Antibody substitutions on the surface of a ChrR-like cupin

The surface that the antibody covered on its target, a ChrR-like cupin domain-containing protein, consisted of several strands and their adjoining loops. It presented a mixture of hydrophobic side chains, small polar residues and positive charges. All structures and binding effects described here were inferred by computation, and none was observed experimentally.

The target sequence was: MEKQVTRTSEMNWKPLIEEGVKTDGIYVKILCFDPAANRTTAFLLKFEAGASYPLHSHPAGEEIFVLEGEVRSGKDELKKGDYLYMPPGSTHSVFSKTGCILLFRVPEEVVILK

The starting Fv, comprising heavy-chain and light-chain variable domains, was: VH: QVQLQESGPGLVKPSETLSLTCTVSGFSVSDYTWHWVRQAPGKGLEWLGVIAYSEGTKYNTPFTSRLTISVDTSKNQFSLKLSSVTAADTAVYYCARMDFDVIDHWGQGTLVTVSS VL: EIVLTQSPDFQSVTPKEKVTITCRASQSVSTDLHWYQQKPDQSPKLLIKHADELESGIPSRFSGSGSGTDFTLTINSLEAEDAATYYCQQVYYFPLTFGQGTKLEIK

Residues were numbered sequentially along each chain, without an antibody numbering scheme. Each mutant was made from, and compared with, the best design so far, termed the incumbent.

The first substitution was heavy-chain Y53N, in CDR-H2, where the tyrosine lay against target Val21, Lys22 and Pro54. The expectation from modelling was that it left binding about unchanged, and it was not retained. Asparagine kept only the Lys22 contact, suggesting that the ring's wider reach added little.

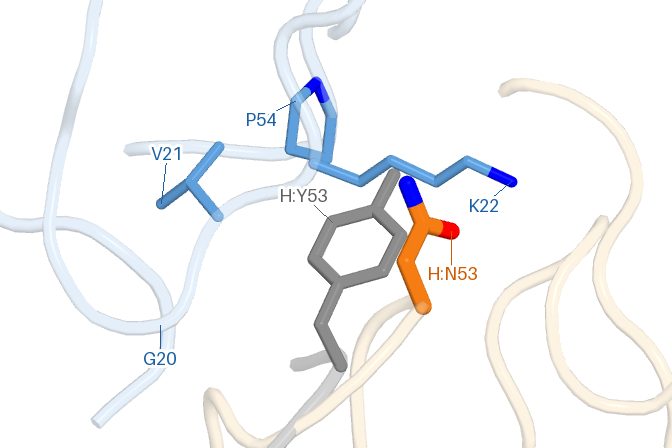
Heavy-chain Y53N, with the old side chain gray, the new one orange, and target Gly20, Val21, Lys22 and Pro54 blue. Each close-up shows one of several predicted models, with close polar atoms joined by dashes; the text counts only contacts that most of the models share.

Heavy-chain E55G removed a CDR-H2 glutamate that sat near the like charge of target Glu19. The predicted outcome was a large loss of affinity. The mutant could not be placed reliably on the target, so no contacts were available to explain why removing an apparent repulsion fared so poorly.

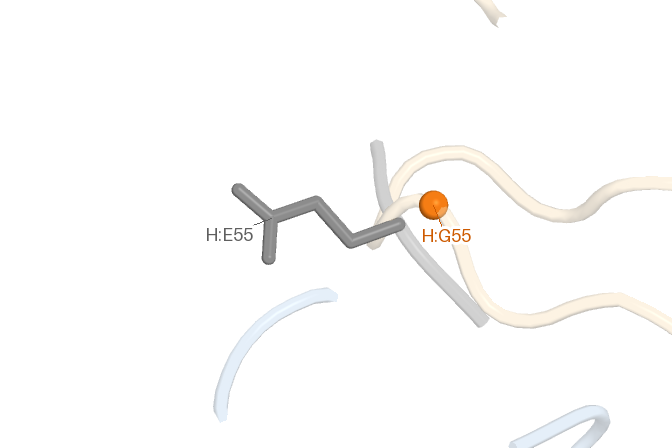
Heavy-chain E55G, with no target residue near enough to be drawn.

Heavy-chain S54T added a methyl group to the neighbouring serine, which only grazed target Gly20. As for modelled binding, it was essentially unaffected, and the starting design remained the incumbent. Threonine made the same marginal contact.

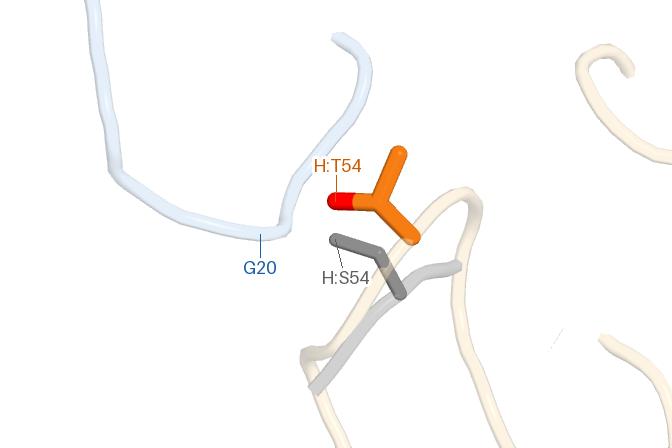
Heavy-chain S54T beside target Gly20.

Heavy-chain S54G instead removed the side chain of that serine next to target Gly20. This mutant was predicted to bind better and became the incumbent. Gly54 formed a hydrogen bond with Gly20, backbone to backbone. Glycine tolerates conformations that serine and threonine disfavour, which may have let the two loops meet.

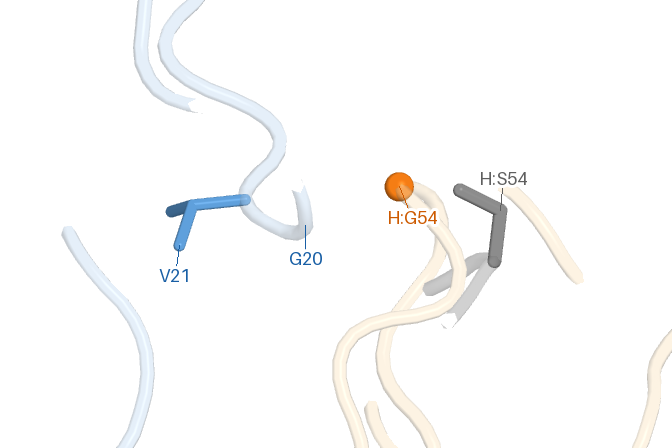
Heavy-chain S54G beside target Gly20 and Val21.

Light-chain L96M altered a CDR-L3 leucine that rested on target Leu55. The calculations suggested weaker binding, and leucine was kept. Methionine scarcely reached Leu55. Heavy-chain Val50 gained a contact with target Leu113, but heavy-chain Met98 left Leu55, and heavy-chain Gly54 and Gly56 lost their backbone bonds to target Gly20. The branched leucine perhaps helped to seat both chains.

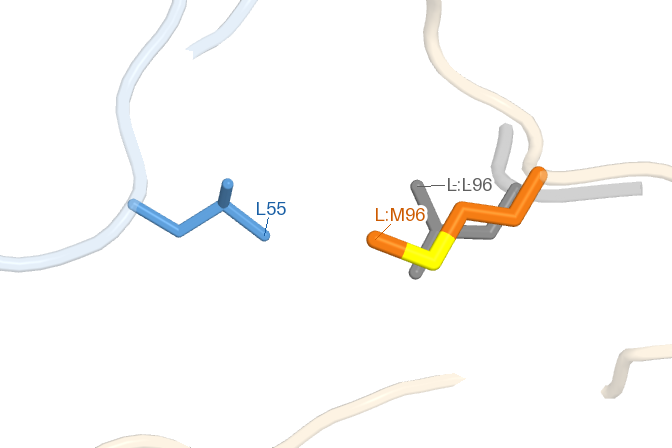
Light-chain L96M with target Leu55.

Light-chain Y93R replaced a CDR-L3 tyrosine lying over target Gly89 and Ser90. The predicted result was no appreciable change in affinity, so tyrosine stayed. Arginine preserved both contacts and added a hydrogen bond to the backbone of target Pro88. Its long side chain apparently stood in for the ring, with no net profit from the extra bond.

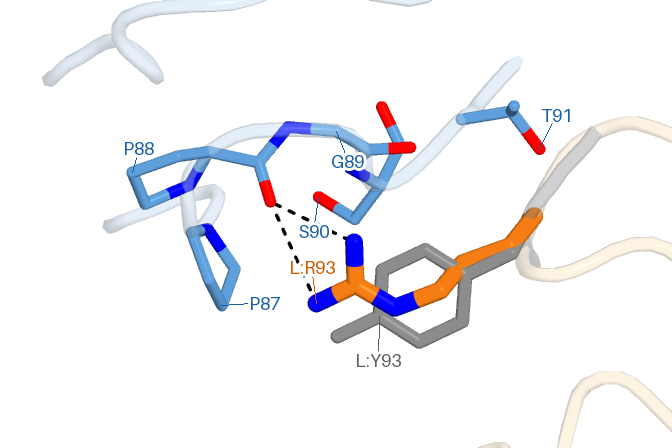
Light-chain Y93R along target Pro87 to Thr91.

Light-chain H50T changed a CDR-L2 histidine that hydrogen-bonded to target Arg72 and leaned on Gly74 and Lys75. In this case, computed binding suffered severely. No dependable bound arrangement emerged, leaving it a conjecture that threonine was too short to replace those interactions.

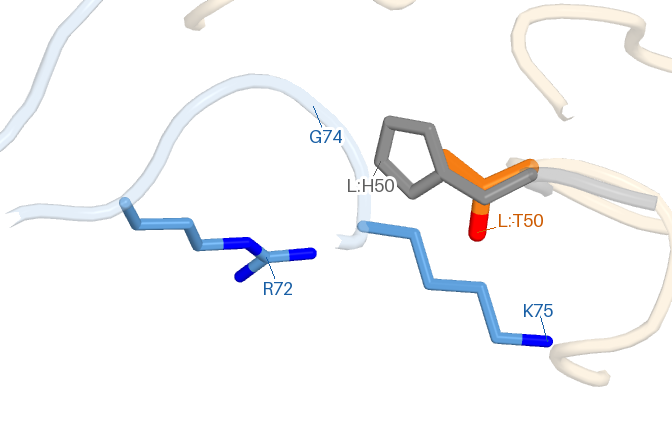
Light-chain H50T with target Arg72, Gly74 and Lys75.

Heavy-chain F100L lay in CDR-H3, where phenylalanine spanned target Arg72 to Gly74 and Ser93 to Phe95, and hydrogen-bonded through its backbone to Ser93. The leucine mutant was expected to bind more tightly and was carried forward with S54G. Its contacts narrowed to packing against Ser93 and Phe95. The smaller side chain may have fitted with less strain, although the contacts alone did not explain the gain.

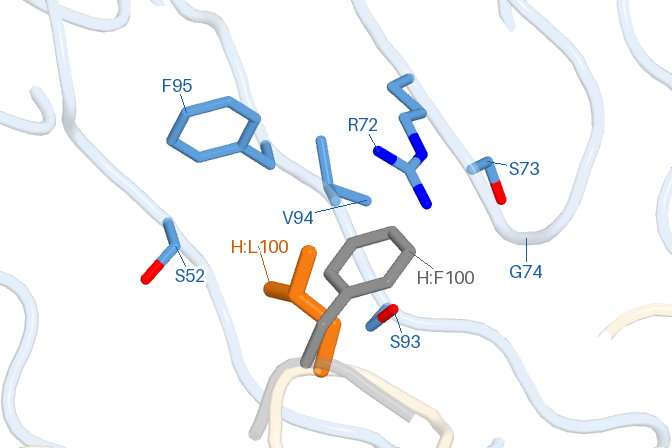
Heavy-chain F100L among target Ser52, Arg72 to Gly74, and Ser93 to Phe95.

Heavy-chain M98F put a ring in place of the CDR-H3 methionine touching target Leu55. Modelling indicated that it weakened binding greatly. Phenylalanine still met Leu55, but light-chain Phe94 lost target His56, while heavy-chain Ala52 and Thr57 gained contacts with target Leu113. These distant changes suggested that the rigid ring shifted the antibody where flexible methionine had adapted.

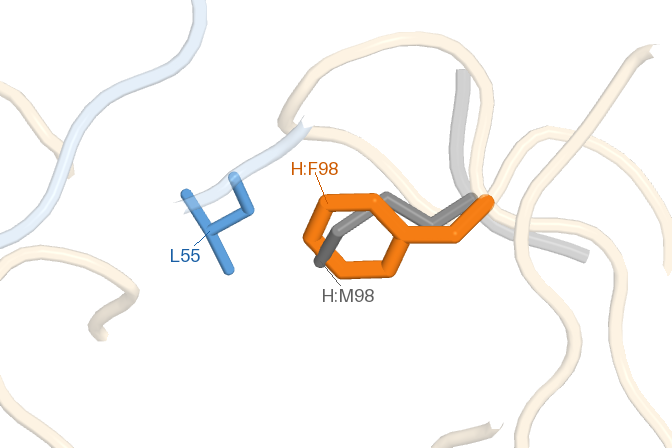
Heavy-chain M98F with target Leu55.

Heavy-chain E55Q neutralized the CDR-H2 glutamate, which in this incumbent merely brushed target Gly20. The prediction was a loss of affinity. Glutamine was equally peripheral, yet light-chain Phe94 and Leu96 lost their packing against target His56 and Leu55, respectively. Any cost therefore seemed to arise indirectly, elsewhere in the interface.

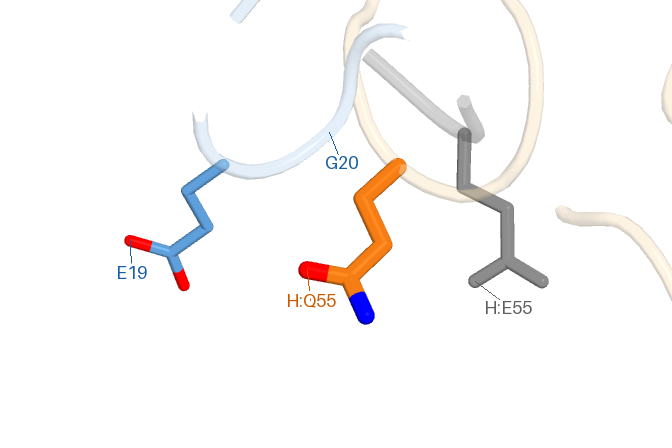
Heavy-chain E55Q near target Glu19 and Gly20.

Heavy-chain E55G removed the same glutamate beside target Gly20, now in the presence of S54G and F100L. Here modelled binding was largely unaffected, and the incumbent stood. Glycine remained at the fringe of Gly20, and heavy-chain Ala52 picked up target Leu113. The contrast with the starting design implied that tolerance of glycine depended on the other substitutions present.

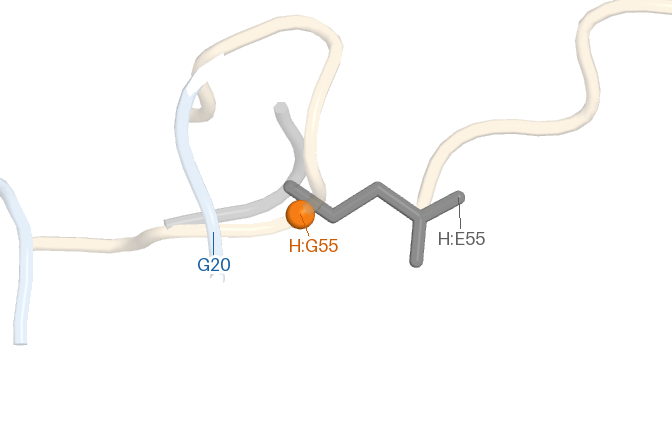
Heavy-chain E55G near target Gly20.

Heavy-chain Y53N was also made in this background, where the tyrosine packed against target Lys22 alone. The mutant was predicted to bind better and became the incumbent. Asparagine kept that packing and hydrogen-bonded to the Lys22 backbone, although heavy-chain Asp31 lost its salt bridge to the same lysine. The earlier substitutions may have positioned the short amide for a bond that it had not made in the starting design.

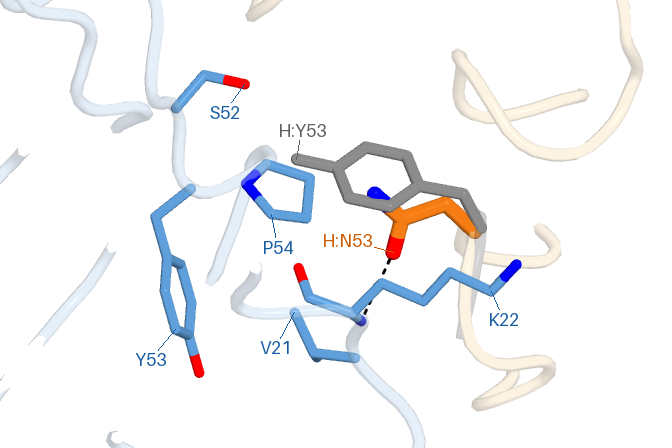
Heavy-chain Y53N with the target's Val21, Lys22, Ser52, Tyr53 and Pro54.

Light-chain Y93G removed the ring covering target Gly89 and Ser90. The expected effect was weaker binding, and tyrosine was retained. Glycine made only glancing contact with target Gly89 and Thr91. Since arginine had been tolerated, the position seemed to need a side chain large enough to cover this stretch, aromatic or otherwise.

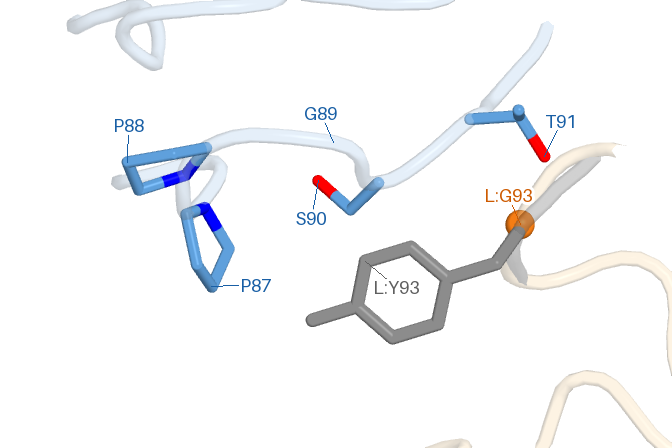
Light-chain Y93G along target Pro87 to Thr91.

Heavy-chain E55G was next combined with Asn53, in an incumbent whose glutamate still hardly touched target Gly20. The computed outcome was little change in affinity, and the substitution was not adopted. Gly55 made a main-chain hydrogen bond to the Gly20 backbone, whose benefit may have been offset by the flexibility of consecutive glycines.

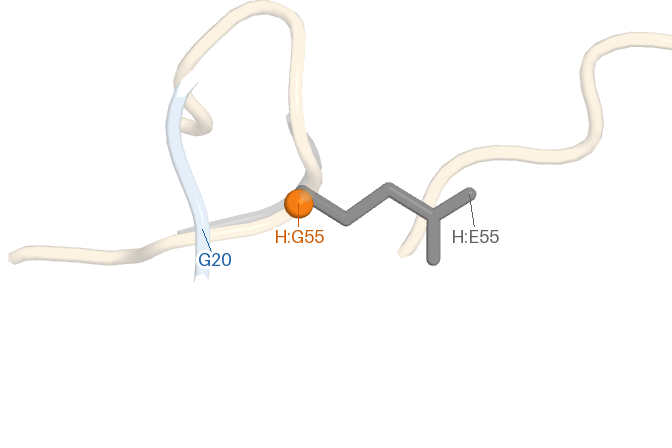
Heavy-chain E55G beside target Gly20.

Light-chain V91L enlarged a CDR-L3 valine whose backbone hydrogen-bonded to target Thr91. Predicted binding was much the same, so valine stayed. Leucine kept the bond and reached target Leu55, and heavy-chain Asp31 regained its salt bridge with target Lys22. However, light-chain Leu96 lost Leu55, light-chain Phe94 lost target His56, and heavy-chain Gly54 lost its bond to target Gly20. The gains and losses apparently cancelled.

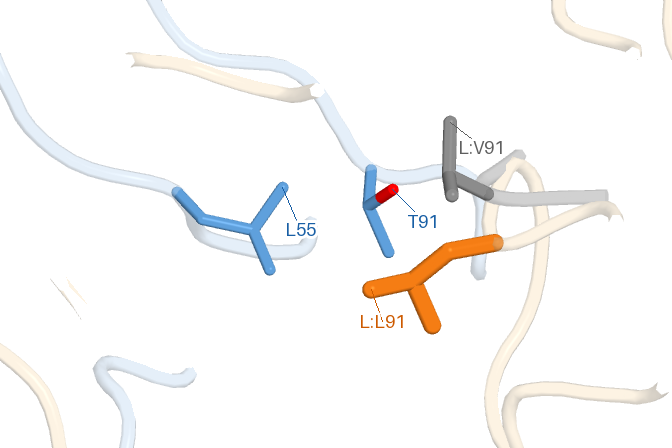
Light-chain V91L with target Leu55 and Thr91.

Heavy-chain E55H exchanged the glutamate skirting target Gly20 for histidine. This mutant was modelled as binding about equally well and was set aside. Histidine only skimmed target Gly20 and Lys114, consistent with a side chain that contributed little directly.

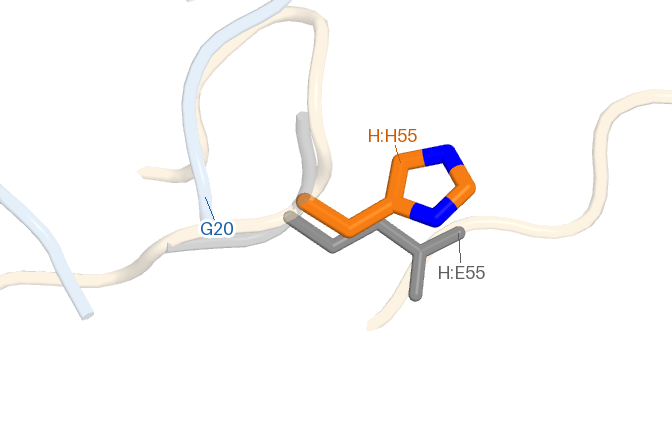
Heavy-chain E55H near target Gly20.

Light-chain H50I replaced the CDR-L2 histidine, which now rested against target Gly74 and Lys75. The calculations pointed to weaker binding. Isoleucine retained Lys75 but lost Gly74. Together with the threonine result, this suggested that the flat, polar ring suited the loop better than a beta-branched side chain did.

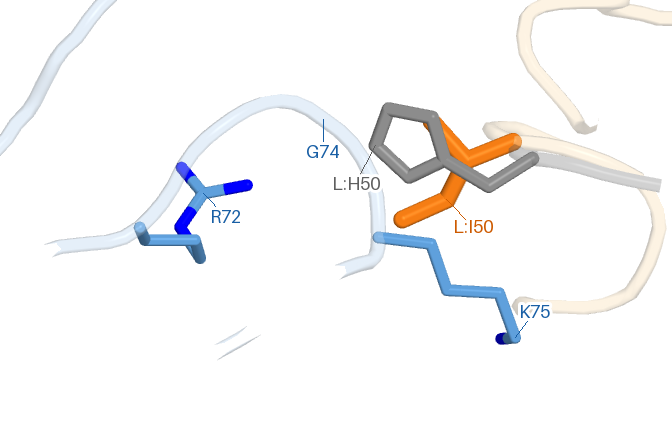
Light-chain H50I with target Arg72, Gly74 and Lys75.

The best design overall carried heavy-chain Y53N, S54G and F100L with an unchanged light chain. It was predicted to bind far better than the starting Fv, although its interface was modelled with only moderate confidence.

Its sequence was: VH: QVQLQESGPGLVKPSETLSLTCTVSGFSVSDYTWHWVRQAPGKGLEWLGVIANGEGTKYNTPFTSRLTISVDTSKNQFSLKLSSVTAADTAVYYCARMDLDVIDHWGQGTLVTVSS VL: EIVLTQSPDFQSVTPKEKVTITCRASQSVSTDLHWYQQKPDQSPKLLIKHADELESGIPSRFSGSGSGTDFTLTINSLEAEDAATYYCQQVYYFPLTFGQGTKLEIK

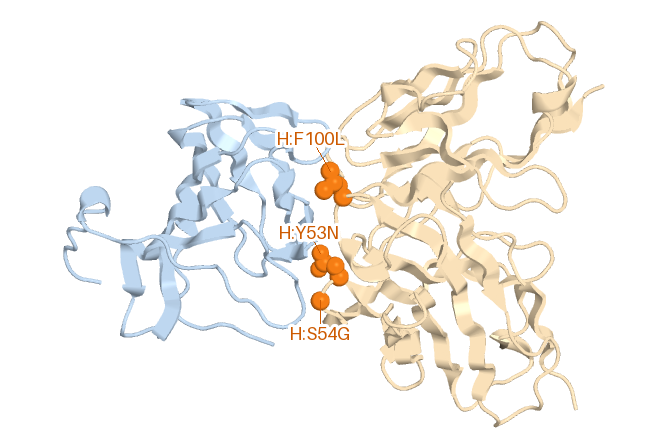
The whole final complex, with the target pale blue, the antibody pale orange, and side chains differing from the start as orange spheres.

Taken together, the predictions favoured a binder that enclosed target Leu55 and hydrogen-bonded to exposed target backbone. Leu55 was best served by flexible heavy-chain Met98 and branched light-chain Leu96, alongside light-chain Phe94, which was never varied. Light-chain Val91 and Tyr92 held target Thr91 through their backbones, while light-chain position 93 needed a substantial side chain over target Gly89 and Ser90. The basic patch at target Arg72 and Lys75 was met by light-chain His50 and by salt bridges from light-chain Glu53 and Asp52, respectively, although neither acid was tested.

Elsewhere the predictions favoured smaller residues: heavy-chain Gly54 against the backbone of target Gly20, heavy-chain Leu100 against target Ser93 and Phe95, and, with those in place, heavy-chain Asn53 against target Lys22. They disfavoured phenylalanine at heavy-chain position 98 and, in the light chain, methionine at 96, glycine at 93 and beta-branched residues at 50. No replacement tried for heavy-chain Glu55 improved predicted binding, and the repeated substitutions cautioned against assuming that a result in one background would hold in another.